The target was a ComEA family DNA-binding protein from Candidatus Cyanaurora vandensis. Its site centered on a short strand, with flanking loops and a nearby helix, and the binder was a 124-residue nanobody. Every structure and outcome here was computed, and none was tested at the bench.

Target: QHKKHVTIHHKHRRPALGDAPTVRSAPLKPDAPKTVKSSTVVVDLNRATATELQQVKGIGKATADKIMAGRPYTAPTELVTKKVMSQKQFDKYKAQFTVTQ

Starting nanobody: QVQLQQSGGGLVQAGGSLRLSCAASGRISSDYSMGWFRQAPGKEREFVGGIRWSSGMLTYADSVRGRFTISRDDAKATVYLQMNSLKPEDTAVYYCATYTYLGGIVDEDKVDIWGQGTQVTVSS

Folding the sequences together gives this model.
């Protein structure tokens, strides 16, 4: 993650490479997982990490811990029958849950 | 060396469905993802969706969420892209890809290995 170069510098009106680089060899973006909420993800109730579970809106750390404690699941509706969440909460987010066989 | 072999693709009318397949041969890193990108004429290659192999977590670009579904066959190291409710804007060359999991939407410069590409054409 250091180095190179390459990249940038008089194109399309952004800063160009012609001078000292505006970007060093250091990492350009953080790549560590974060607890970011997203409607574009689907989590596996049996395999997802606690951090991955928390990417679903409505799931904080406490709910993620309850999900993990209730494993294994054979169907996402077991989140309700095992009292991990209410039916109302489940209906709101159910498209973001899956269970692998 | 790992190779990605794609199959599927073709011509379909709007509203139709297609299924793409991508099989990996050889050894991939222990915490990898497989996914799909697409490139329409005159556009940059963009992420469509992917699956993290270890956790099964799926990620989709907003433009395909609800219409495209990714699944896998662990025994065959194969990922599938089921494309439903296809629109003319989905016309593109679709590429299978492997990458190390980074979370979220994946930029093409993070891809480790590309498949050969397959054309999907959606007529109106």
């Amino acid at each position: 993650q250091h180095k190179k170069h390459v990249t940038i510098h008089h194109k399309h009106r952004r800063p160009a490479l012609g001078d000292a680089p505006t970007v060093r060899s250091a990492p350009l973006k953080p790549d560590a997982p974060k607890t970011v909420k997203s409607s574009t993800v689907v989590v596996d109730l049996n395999r997802a990490t606690a951090t991955e579970l928390q990417q679903v809106k409505g799931i904080g750390k406490a709910t993620a811990d309850k999900i993990m404690a209730g494993r294994p699941y054979t169907a996402p509706t077991e989140l309700v029958t095992k009292k991990v969440m209410s039916q109302k909460q489940f209906d709101k987010y159910k498209a973001q849950f899956t269970v692998t066989q | 060396q790992v190779q990605l072999q794609q199959s599927g693709g073709g011509l379909v009318q709007a509203g139709g469905s297609l299924r793409l397949s991508c099989a990996a041969s050889g050894r991939i890193s222990s915490d990898y993802s497989m996914g799909w990108f697409r490139q329409a004429p005159g556009k940059e290659r963009e992420f469509v969706g992917g699956i993290r192999w270890s956790s099964g977590m799926l990620t989709y670009a907003d433009s395909v969420r609800g219409r495209f579904t990714i699944s896998r066959d662990d025994a065959k190291a194969t990922v599938y892209l089921q494309m439903n409710s296809l629109k003319p804007e989905d016309t593109a060359v679709y590429y299978c890809a492997t990458y190390t999991y980074l979370g979220g939407i994946v930029d093409e410069d993070k891809v480790d290995i590309w498949g050969q590409g397959t054309q999907v054409t959606v007529s109106s």

Residues are numbered sequentially along each chain, not by an antibody scheme. At the start, the nanobody's L58 and Y60 formed backbone hydrogen bonds with V42 and T40 on the target strand, while its CDR2 residues R52, S55 and M57 gathered around target E52 on the helix. Each mutant was built from the best design so far, called the template.

## Mutant 1: L58N, T59R, L102F

In CDR2, L58 lay against target V42, and T59 grazed target T40 and V41. L102 in CDR3 had no lasting contact. Together, the edits were predicted to be a severe impairment, and the template stayed. No reliable pose emerged, and this mutant alone could not assign blame.

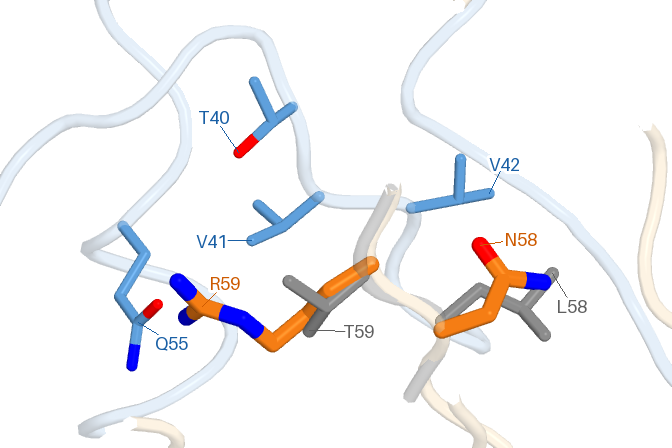
L58N and T59R overlaid on the template's pose near target T40, V41 and V42, with old side chains gray, new ones orange and target residues blue. The close-ups each come from a single predicted structure, whose polar contacts are dashed; the description keeps to bonds found in a majority of the models.

## Mutant 2: L58N

This edit replaced only the leucine resting on target V42. With L58N, predicted binding weakened sharply. The nanobody could not be placed with confidence, probably because polar asparagine made a poor partner for valine. This edit alone was enough to account for the previous result.

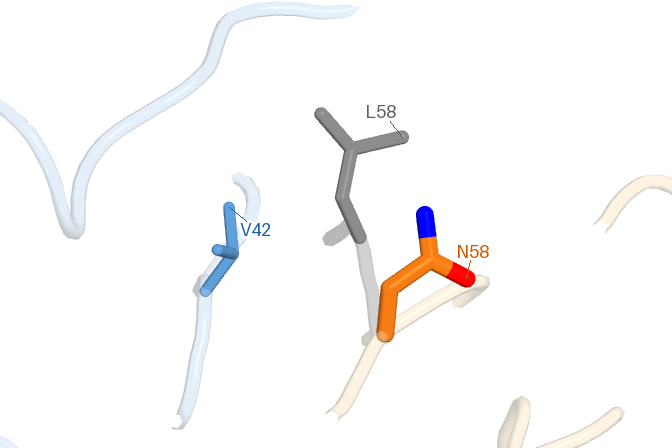
L58N beside target V42.

## Mutant 3: M57L, E108G, D109L

M57 in CDR2 touched target V41 and E52, while E108 and D109 in CDR3 had no consistent partners. These edits were predicted to favor binding, and all three entered the template.

L57 kept methionine's contacts and added target V43, and L109 met target V36. As the pose shifted, binder F37 reached target P33, binder F47 reached target V36, and binder D62 formed a backbone hydrogen bond with target S38. Broader hydrophobic contact plausibly helped, though no single edit could take the credit.

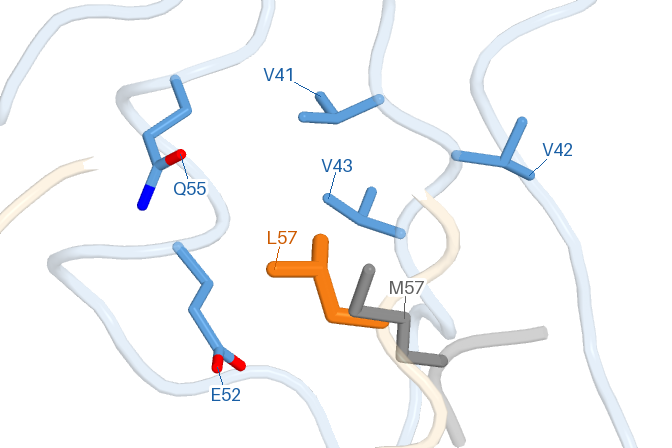
M57L among target V41, V43 and E52.

## Mutant 4: I105V

I105 in CDR3 sat against target V36, V41 and Q55. Relative to the template, I105V was predicted to bind better, and it was carried forward.

V105 still touched V36, left V41 and made a backbone hydrogen bond to Q55. Binder F37 moved from target P33 to K34, while binder L102 and L109 picked up target P33 and K34, respectively. Trimming one carbon may have let the loop settle more comfortably.

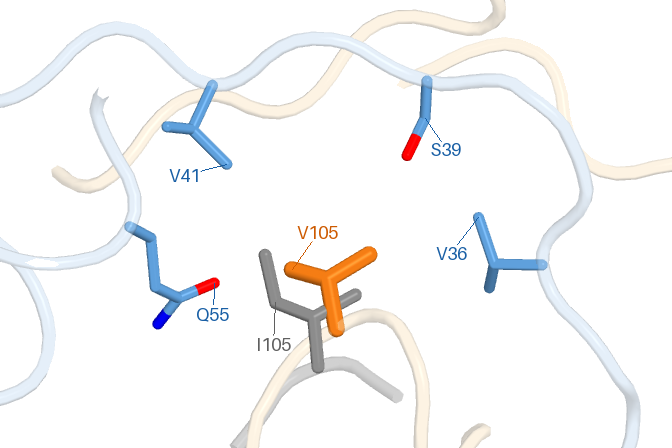
I105V near target V36, V41 and Q55.

## Mutant 5: S55A

S55 in CDR2 formed a hydrogen bond with target E52. The edit was a major setback for predicted binding and was dropped. No dependable pose remained. Alanine is serine without the hydroxyl, which suggested that this group's bond to the glutamate mattered.

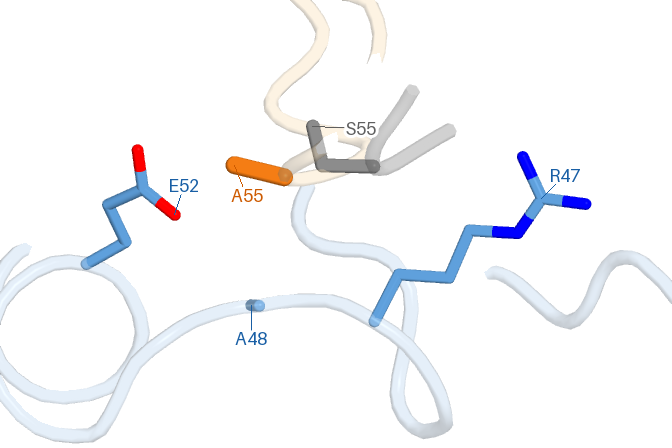
S55A near target R47, A48 and E52.

## Mutant 6: L58E

Binder L58 held target V42 through both backbone and side chain. With L58E, modelled binding fell steeply, leaving the template unchanged. The pose became uncertain, perhaps because a charged group is costly to bury against valine.

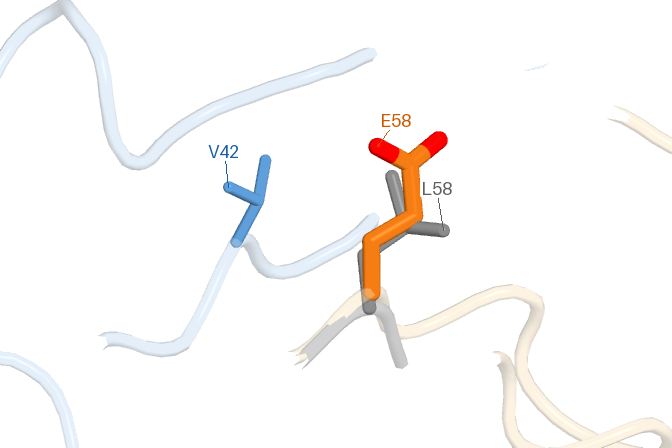
L58E overlaid on the template's pose beside target V42.

## Mutant 7: R52D

R52 in CDR2 formed a salt bridge with target E52. Reversing its charge was predicted to strongly disfavor binding, so arginine stayed. The complex had no trustworthy arrangement, likely because a short acid could not replace the bridge and might repel the glutamate.

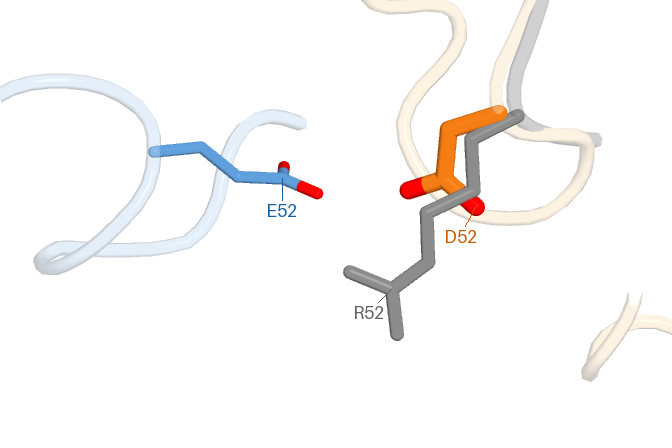
Binder R52D overlaid on the template's pose near target E52.

## Mutant 8: L57V

Binder L57 nestled among target V41, V43 and E52. Compared with the template, L57V was expected to bind far worse and was set aside. It gave no convincing pose. Valine is also hydrophobic, but it is shorter and branches next to the backbone, so its reach or shape may have been unsuitable.

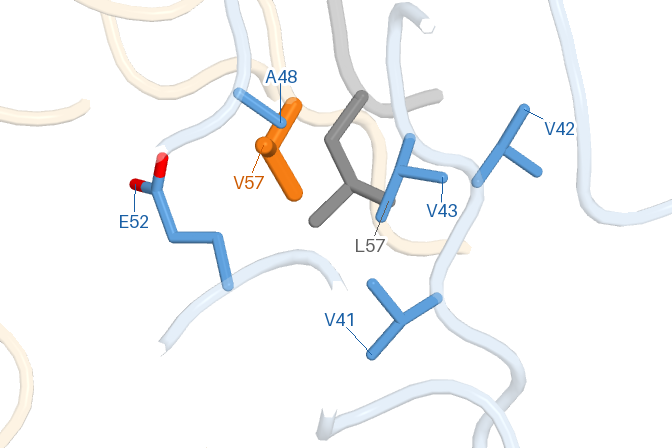
L57V among target V41, V43 and E52.

## Mutant 9: L57D

The same leucine, in contact with target V41, V43 and E52, became aspartate. This was computed to be a large impairment and was not kept. No clear binding mode appeared. Aspartate would have put a negative charge beside two valines and a glutamate, presumably a mismatch with all of them.

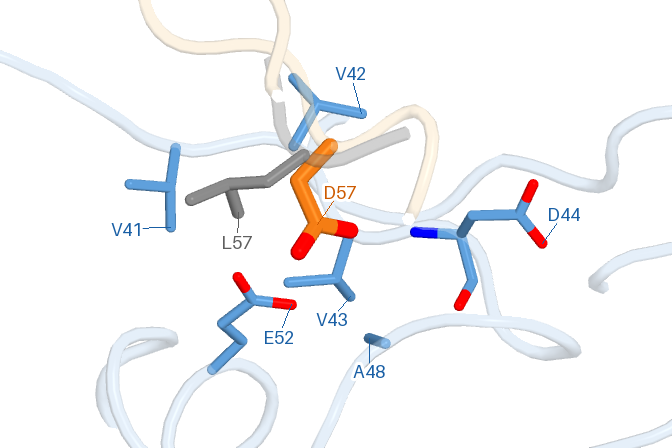
L57D overlaid on the template's pose near target V41, V43 and E52.

## Mutant 10: L58F

An aromatic ring replaced the binder leucine on target V42. With L58F, binding was expected to weaken greatly, and the template stood.

F58 kept the backbone bond and side-chain contact with V42 and also reached target T98. The pose shifted, and binder W114 lost a hydrogen bond to target D31. The ring may have been too bulky, but these contacts did not readily explain so large a drop.

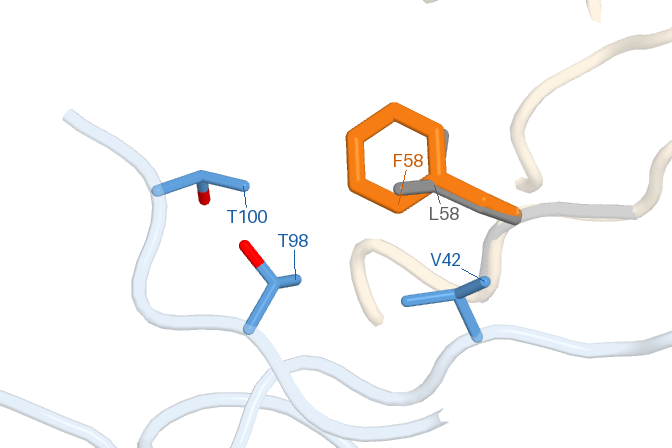
L58F near target V42, T98 and T100, with the template overlaid on the mutant's pose.

## Mutant 11: G56S

G56 in CDR2 only brushed target V42. Serine at this spot was predicted to favor binding, and the mutant became the template.

S56 rested against target D44 and formed a hydrogen bond with target R47, so a small hydroxyl seemed to suit this polar loop. The pose shifted and binder W114 lost its bond to target D31 here too, suggesting that this loss alone had not sunk L58F.

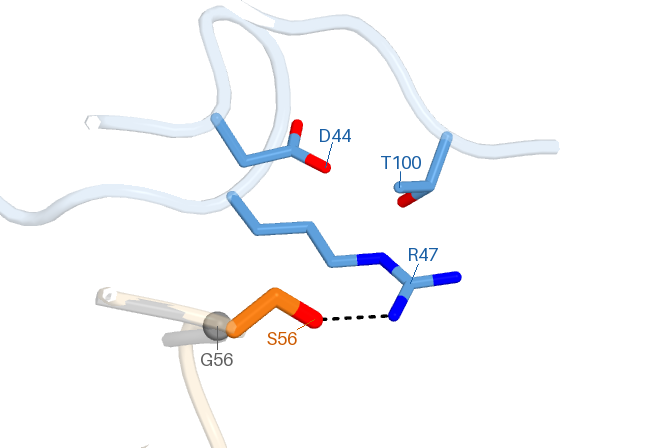
G56S near target D44, R47 and T100.

## Mutant 12: Y101I, G108E, L109D

In CDR3, Y101 had no persistent contact, G108 skimmed target P33 and K34, and L109 leaned on target V36. The latter two edits restored the starting residues. Relative to the template, this mutant was predicted to bind worse and was discarded.

The nanobody adopted a different pose, in which none of the new residues consistently touched the target. Losing leucine's contact with V36 was a plausible cause, although the edits were not separated.

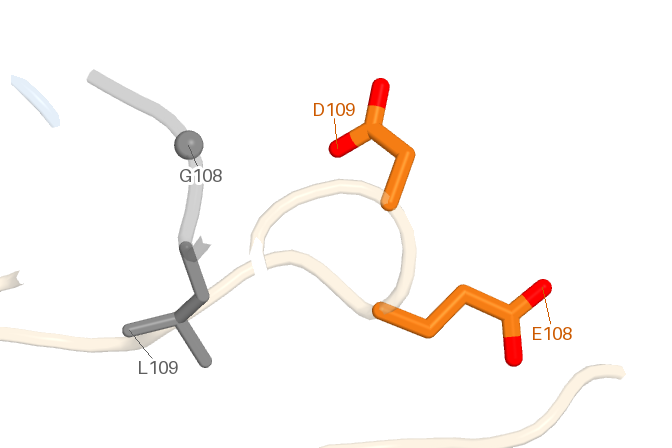
G108E and L109D, with the template overlaid on the mutant's pose and no target residue close enough to draw.

## Mutant 13: L58Y, Y101D, L109Y

Binder L58 and L109 lay on target V42 and V36, respectively, while binder Y101 had no regular partner. The combination brought a heavy loss in modelled binding and went no further. Its placement was unreliable. Tyrosine at 58 may have shared phenylalanine's difficulty, but the other edits could also have contributed.

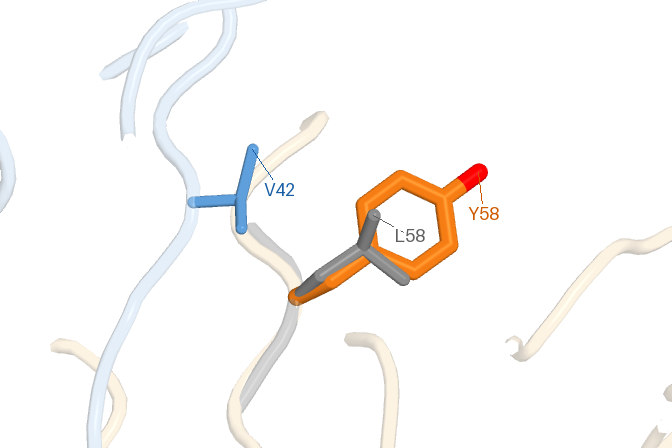
L58Y overlaid on the template's pose beside target V42.

## Mutant 14: S55F, S56T, T59Y

Within CDR2, S55 bonded to target E52, S56 engaged target D44 and R47, and T59 lightly touched target S39, T40 and V41. With these edits, computed binding weakened drastically, so the template was retained. No credible pose was found. Losing the S55 hydroxyl might have sufficed, and three larger side chains could have added crowding.

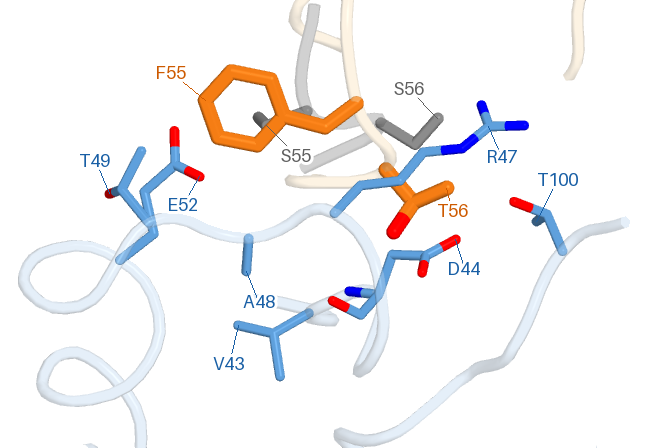
S55F and S56T overlaid on the template's pose near target D44, R47 and E52.

## Mutant 15: L57I

Binder L57, set against target V41, V43 and E52, was exchanged for its isomer. The edit was predicted to strongly disfavor binding and was rejected. The pose was left in doubt. Isoleucine matches leucine in size but branches next to the backbone, as valine does, so shape appeared to matter beyond hydrophobicity alone.

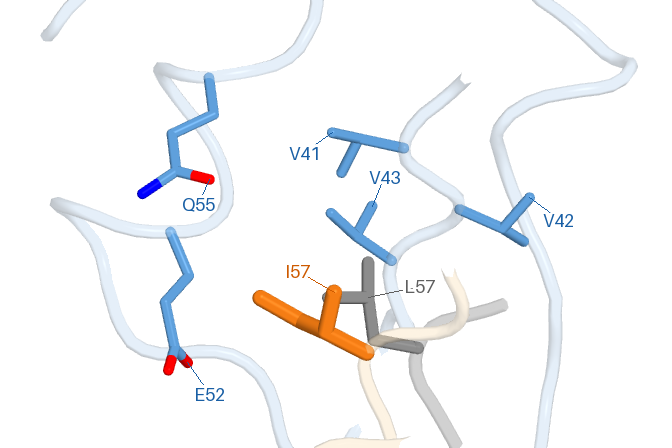
L57I among target V41, V43 and E52.

## Mutant 16: S55I

Isoleucine replaced the binder serine that bonded to target E52. Against the template, S55I was expected to bind much worse, so serine stayed. There was no well-defined pose. Like alanine and phenylalanine, isoleucine has no side-chain donor for the glutamate, which was the simplest explanation for all three.

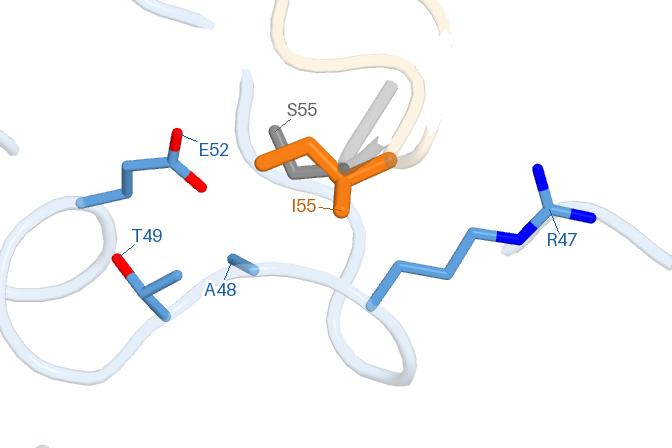
S55I overlaid on the template's pose near target R47, T49 and E52.

## Mutant 17: R52Y, L58N, G108S

Binder R52 paired with target E52, binder L58 covered target V42, and binder G108 grazed target P33 and K34. The set was predicted to be a severe impairment and was not adopted. Its contacts could not be assigned reliably. L58N had already been damaging alone, and removing the salt bridge likely added to the harm.

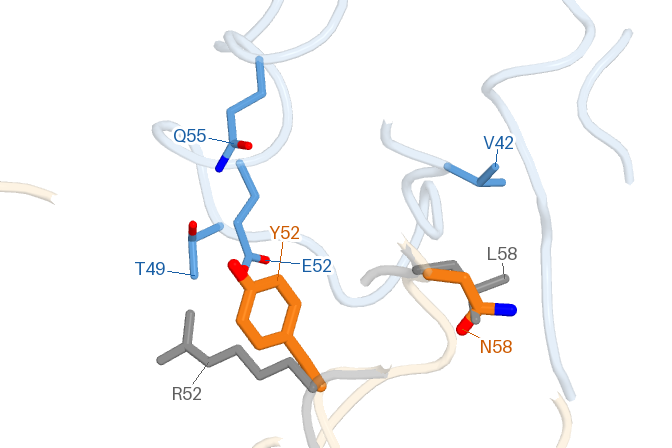
R52Y and L58N overlaid on the template's pose near target V42 and E52.

## The resulting design

The best design was mutant 11, carrying G56S, M57L, I105V, E108G and D109L. It was predicted to bind far better than the starting nanobody, with a confidently modelled interface.

Final nanobody: QVQLQQSGGGLVQAGGSLRLSCAASGRISSDYSMGWFRQAPGKEREFVGGIRWSSSLLTYADSVRGRFTISRDDAKATVYLQMNSLKPEDTAVYYCATYTYLGGVVDGLKVDIWGQGTQVTVSS

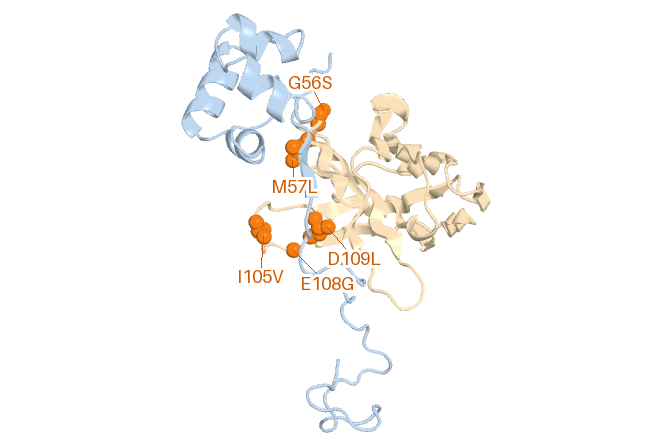
The whole final complex, with the target pale blue, the binder pale orange and side chains that differ from the start as orange spheres.

## What the predictions favored

The predictions favored a binder that ran along the target strand, with its L58, Y60 and D62 bonding backbone to backbone with target V42, T40 and S38. CDR2 supplied the key side chains: a positive arginine at 52 and a small hydroxyl at 55 for target E52, serine at 56 for target D44 and R47, and leucines at 57 and 58 for target V41, V42 and V43.

Farther along, the favored design covered target V36 with the hydrophobic F47 and L109, though the edit at 109 was never tested alone. At binder position 105, valine was preferred to isoleucine.

The edits to avoid were an acid at binder position 52, 57 or 58, loss of the hydroxyl at 55, and asparagine at 58. Even hydrophobic substitutes, valine or isoleucine at 57 and phenylalanine at 58, sharply reduced predicted binding. Of the residues tried at those two positions, leucine suited this target best.